User: The target is a DUF664 domain-containing protein from Bacillaceae: MVPEGTIMDNLETQREDLLKRLRNLTEEQASFRYGPEKWSIKEVIGHLADTERYMAYRIFCIARGEKTNLPGHNEEDFVKEAMFDTYSLHTLLEDYTLVRNATLQLLKNLRNDVWTNWGNANGFSVTVRALAFIVAGHELHHLKILTERYFQDEDFPA

The starting minibinder is: EVLSVDEAIERIEDFLDDNDDKSLSIDVVEQPDGTYVVFVRAGDEEIEVTIDPDPAELFSRLFGPIH

Co-folded model of the target and the binder:
Amino acid sequence: MVPEGTIMDNLETQREDLLKRLRNLTEEQASFRYGPEKWSIKEVIGHLADTERYMAYRIFCIARGEKTNLPGHNEEDFVKEAMFDTYSLHTLLEDYTLVRNATLQLLKNLRNDVWTNWGNANGFSVTVRALAFIVAGHELHHLKILTERYFQDEDFPA
Amino acid sequence: EVLSVDEAIERIEDFLDDNDDKSLSIDVVEQPDGTYVVFVRAGDEEIEVTIDPDPAELFSRLFGPIH
């Protein structure tokens, strides 16, 4: 069954919620790290976009019948190379939004029958429909971390 | 039987610990009544759990190195 209503609603709602939570942060707030080896909020946002590009690639390939193992990525290496702290918060949120909108259009265009396709990614077997929920779950995971470890940290800039 | 997210997490984490040497297969099916069945297979073993909230919350808590 195509989960067009629920997963599409989740991804749209989560996009709006993320933007609402983050768009009014100052550059100082967006650069905050709760520890010396921890990502800044900017790096978390960039990581969300990076990861969604990978997940959308997996969804697209598997929906097209790809059966070979699709790659994972080393998120630490990607974040280090991207230098997300050199971007404005606005630029990072714009990139995140464009990536999410491309994912939504991809999902909207899929025929009902391909949602049940099985594929392989980073050593896991997974259906298209499960991957779509994993995109949502990955983002929720980081939103919880932002709330619990960044916004509630005593040193978080006012 | 419909589980809470906490109960589903416990069941799946126990299953994964017992099958930590096997490759995983994951699927999710939305039921007509609005609940979700999450399937996790490891080798010849499989667990399924039914939850009421959509699986995004479940995956946010189970999410590991799925990059």

Where do they meet?

Model: The binder's first strand pairs with the target strand at S125 and T127, near W118 and F124. Its second helix lies along the target helix bearing F133, I134, G137 and H141. All structures and binding changes here are computed, not measured in the lab.

User: Rank the binder with L24I and I26Y against the starting baseline: which binds more strongly?

Model: The baseline, by a wide predicted margin. Both positions keep their backbone hydrogen bonds, but packing against the target's F124 passes from residue 24 to Y26. The tyrosine may be too bulky here, though either mutation could be responsible.

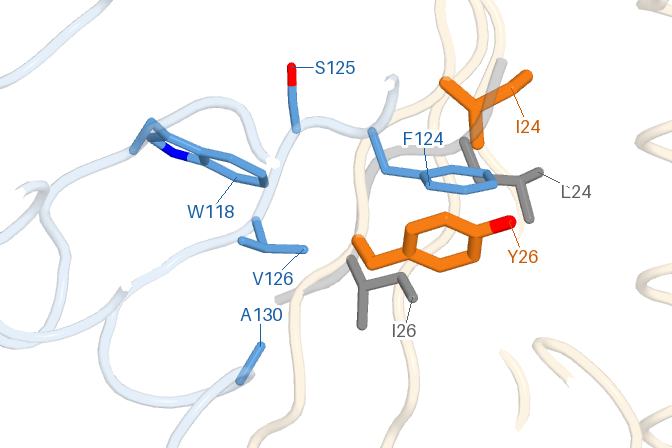
I26Y and L24I near target F124 and S125, with old side chains gray, new ones orange and target residues blue. The close-ups each come from a single predicted structure, whose polar contacts are dashed; some don't hold up in repeat predictions, and the text doesn't count them.

User: With V29E and S60A, does the binder attach better?

Model: No, it is predicted to attach about as before, so the baseline stays. E29 settles against the target's R129 without a salt bridge. A60 loses a hydrogen bond to target H141 but still touches it, G137 and L140, suggesting that serine is dispensable.

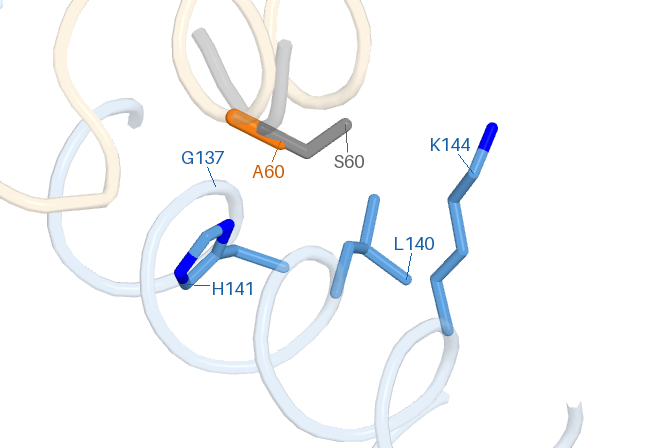
S60A beside target G137, L140, H141 and K144.

User: Is the candidate with F15L, D54S and F63W a stronger binder?

Model: Yes, it is predicted stronger and becomes the baseline. F63 had no steady contact, whereas W63 reaches the target's M55, I134, H138 and H141. Its larger ring plausibly fills open space, although the mutations are not separated. S54 keeps the hydrogen bond to target N10 while leaving F133, and residue 15 makes no steady contact either way.

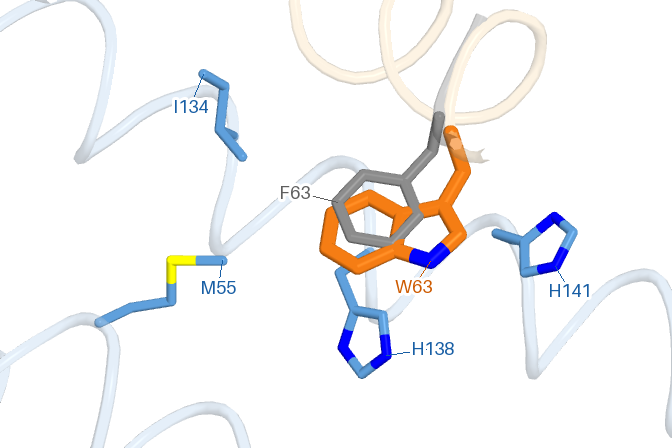
F63W among target M55, I134, H138 and H141.

User: How does V29E with S60G rank against that baseline?

Model: They look equivalent in the predictions, so neither mutation is kept. E29 again rests on the target's R129. G60 gives up side-chain packing but retains the backbone hydrogen bond to target H141, so that packing seems to matter little.

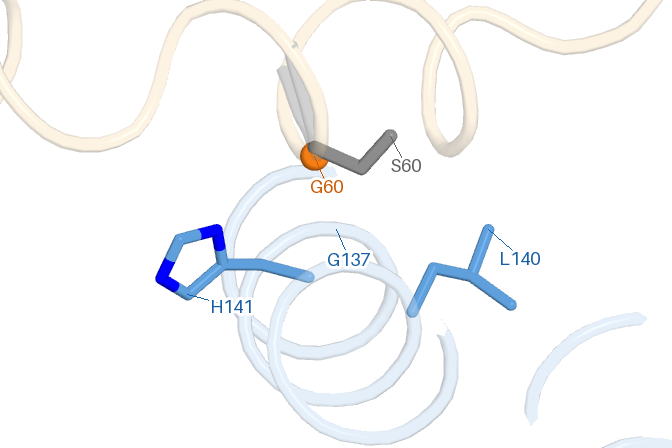
S60G facing target G137, L140 and H141.

User: Do S25Y and F59I improve attachment?

Model: No, predicted attachment is much poorer. Y25 adds target S125 to its W118 contact, while binder D27 loses W118. I59 still meets the target's F133 and I134 and adds G137. A branched side chain may fit this hydrophobic patch less well than a flat ring, or tyrosine may crowd the strand.

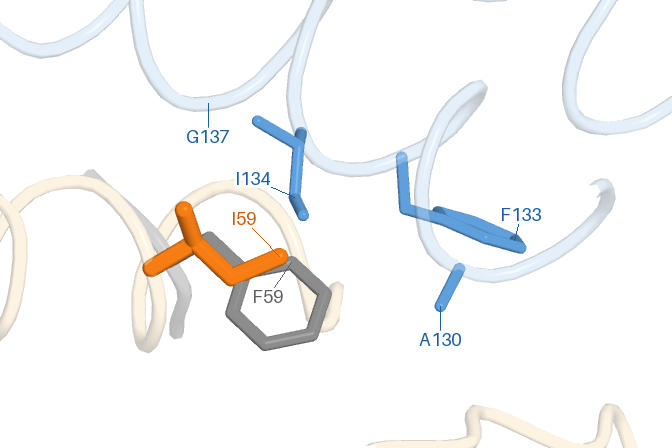
F59I near target F133, I134 and G137.

User: Is a candidate carrying S25H, E30G and P32I stronger?

Model: No, it is predicted weaker. H25 stays on the target's W118 and gains a hydrogen bond to S125. G30 largely loses glutamate's contact with target P3, and I32 only grazes M1. Glycine may loosen the strand, and losing proline may loosen the following loop.

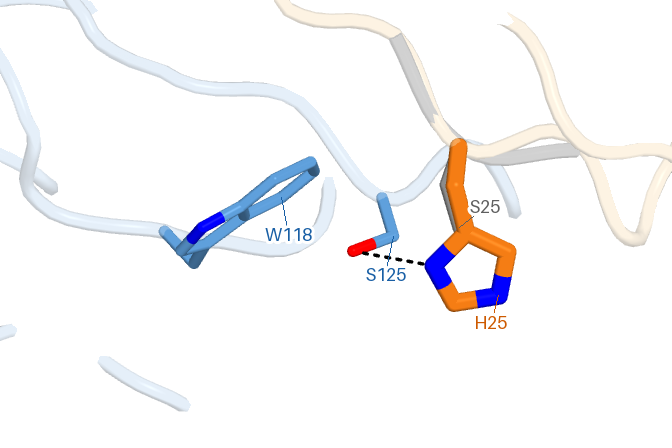
S25H beside target W118 and S125.

User: Which binds more strongly, the baseline or V28N with E30A?

Model: Neither, as modelled, and the baseline stands. N28 loses the target's F133 but keeps A130 and the backbone hydrogen bond to R129. A30 trades packing on target P3 for a backbone bond to E4. Similar size may let asparagine stand in for valine.

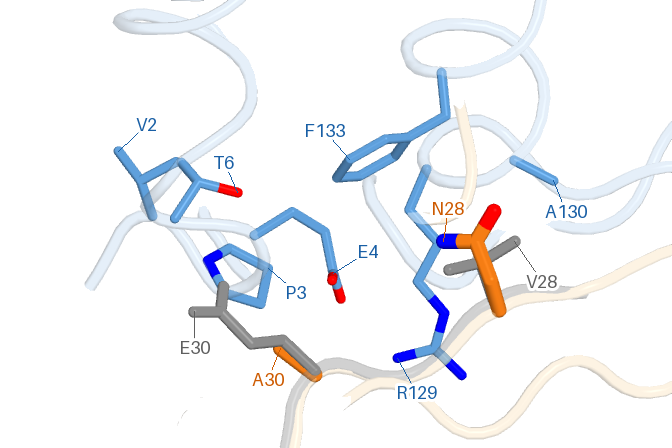
V28N and E30A with target P3, E4, R129, A130 and F133.

User: Does the binder hold on better after I26T, D27Q and A56Q?

Model: No, the predicted hold is far weaker. T26 keeps the strand pairing and touches target F124, and Q56 extends beyond A136 to N10, F133 and L140. However, Q27 loses aspartate's hydrogen bond to target T127 and salt bridge with R129. Removing that charge pair is a plausible cost.

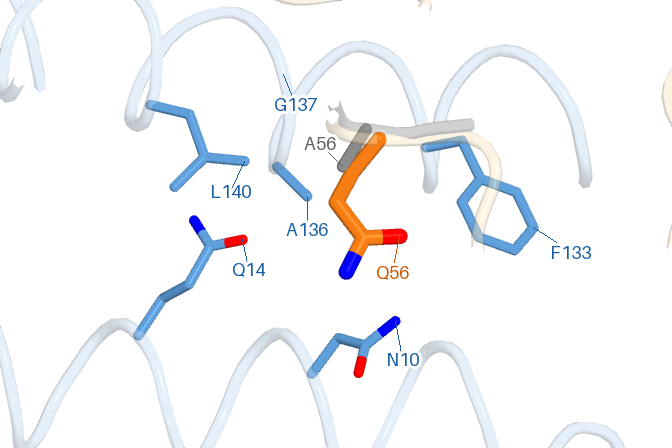
A56Q among target N10, F133, A136 and L140.

User: Do S25A and H67F make a stronger binder?

Model: Yes, the prediction is stronger, and both enter the baseline. A25 touches the target's W118 and now S125. H67 only brushed target N122 and F124, while F67 lies against F124 and I134, nonpolar partners suited to its ring. Binder F39 also reaches target W118. Either mutation may contribute.

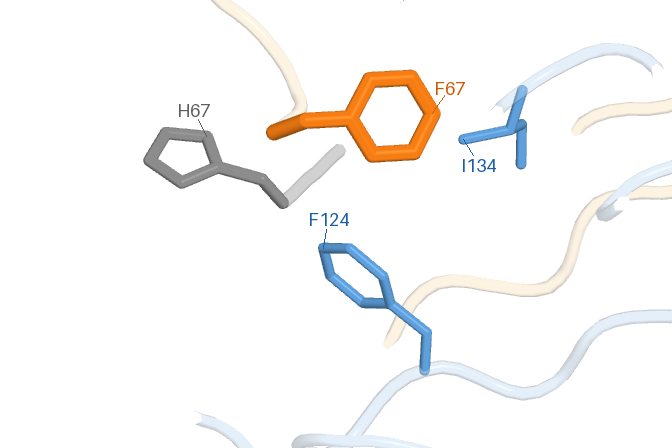
H67F next to target F124 and I134.

User: Rank E57V with P65R against the updated baseline.

Model: The candidate appears stronger in the predictions and takes over. V57 gives up a salt bridge with the target's K144 and scarcely reaches L140, while residue 65 has no steady contact before or after. Binder W63 gains target G137, so the helix may sit differently, but the contacts do not really explain the gain.

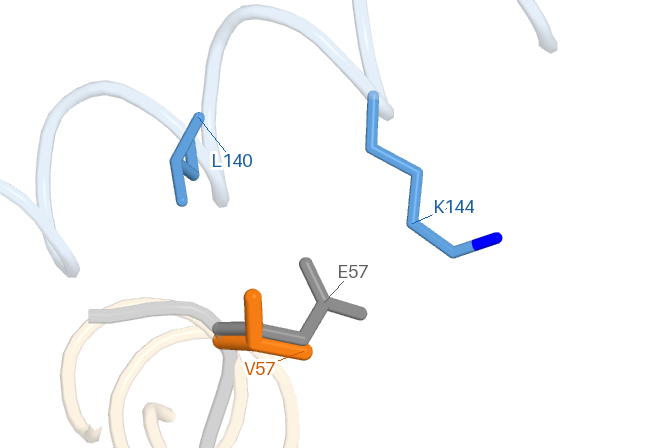
E57V near target L140 and K144.

User: Is attachment better with V28R and A56P?

Model: No, it is predicted to be far worse, with no reliable placement on the target. V28 sat against target A130 and F133, and A56 against A136. Arginine could crowd that space beside the positive R129, and proline could disturb the helix.

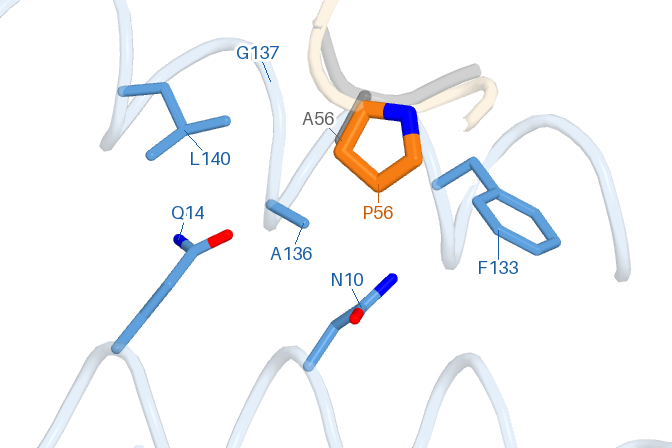
A56P with target F133, A136 and L140.

User: Is the A56N, F59I and W63G candidate stronger?

Model: No, it is predicted much weaker. N56 still touches target A136, and I59 again adds G137. G63 loses nearly all of tryptophan's packing, although binder F67 picks up the target's H138 and H141. Losing the large ring probably hurts, but F59I also appeared in an earlier large drop.

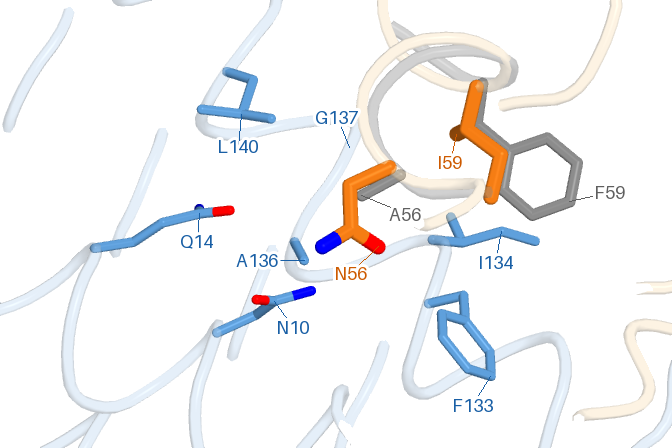
A56N and F59I near target F133, I134, A136 and G137.

User: Which ranks higher, I26H with S60V or the baseline?

Model: The baseline is expected to bind far more strongly. H26 keeps the strand pairing and touches target F124, as tyrosine and threonine did in other poor candidates, suggesting that isoleucine fits particularly well. V60 retains serine's packing but loses its hydrogen bond to target H141, and its branching may suit the helix poorly.

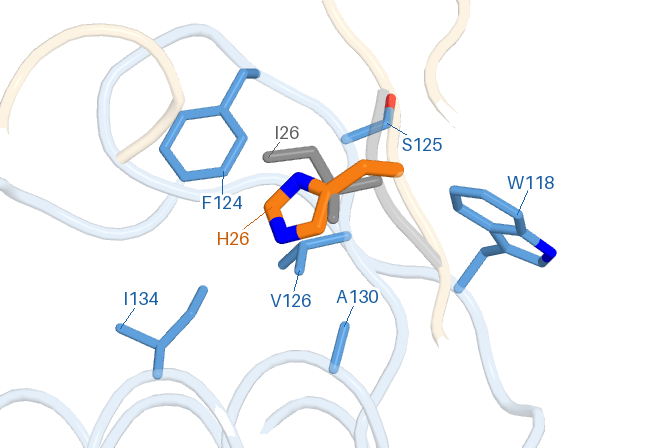
I26H near target F124, S125 and V126.

User: Do D27S and P55E help it attach?

Model: No, predicted binding falls sharply, leaving no trustworthy arrangement to inspect. Serine cannot reproduce D27's salt bridge with the target's R129, and glutamate puts a charge where proline lay on target F133. Either could be damaging.

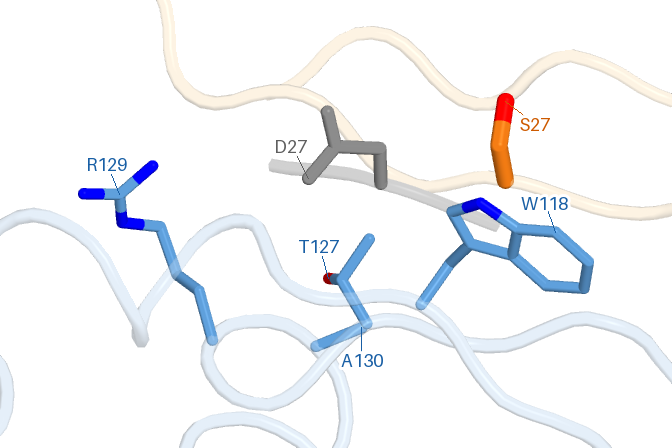
D27S with target W118, T127 and R129.

User: Is binding stronger with V28W, Y36N and A56N?

Model: No, it is predicted far weaker, and the binder's position is uncertain. Tryptophan may overfill valine's space at target A130, while N36 lacks the ring that covered target T6 and F133. Asparagine also replaces the small alanine facing target A136.

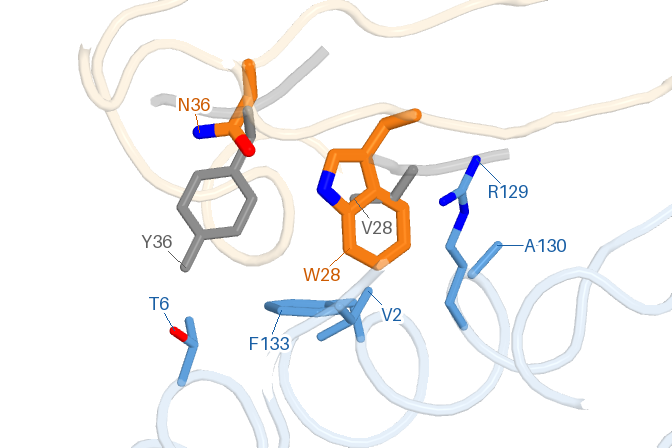
V28W and Y36N near target T6, A130 and F133.

User: How does E30V with P55W compare with the baseline?

Model: The baseline is predicted much stronger. V30 exchanges target P3 and a hydrogen bond to T6 for F133. W55 adds target I7 and A136 to proline's F133 contact, but binder A56 loses A136 and S54 loses its bond to N10. The bulky ring may displace the start of the helix.

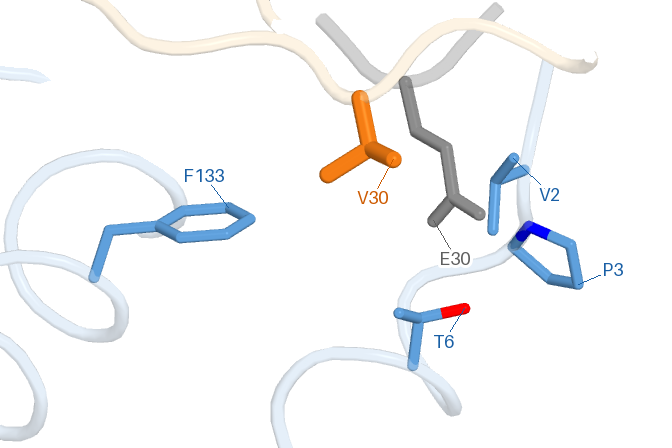
E30V near target P3, T6 and F133.

User: Which design is best overall, and what does this target want?

Model: The best carries F15L, S25A, D54S, E57V, F63W, P65R and H67F, and is predicted to bind far better than the start, with a confidently modelled interface: EVLSVDEAIERIEDLLDDNDDKSLAIDVVEQPDGTYVVFVRAGDEEIEVTIDPSPAVLFSRLWGRIF

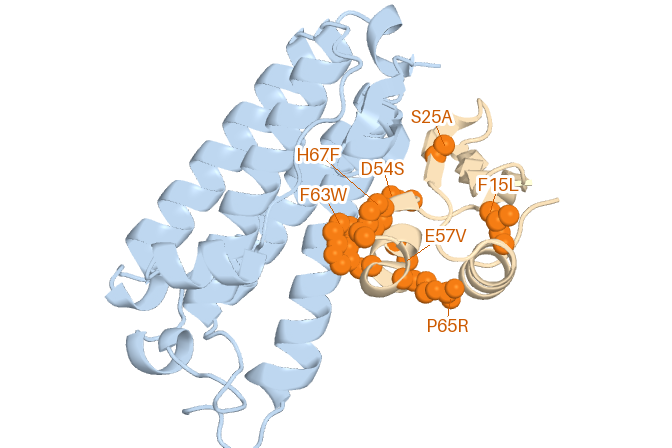
The final complex, with the target pale blue, the binder pale orange and mutated side chains as orange spheres.

Mutations came in groups, so individual preferences are inferred. The predictions favor a binder strand with L24 and I26 pairing to target S125 and T127, a small residue at 25, acidic D27 facing target R129, and a compact residue at 28.

They also favor aromatic binder side chains: Y36 and F59 on the target's F133, W63 between I134 and H141, and F67 on F124 and I134. Binder positions 55 and 56 seem best left as proline and alanine, while 60 accepts serine, alanine or glycine. Avoid bulk at 25, 28 and 55, losing the charge at 27, and removing the rings at 59 and 63.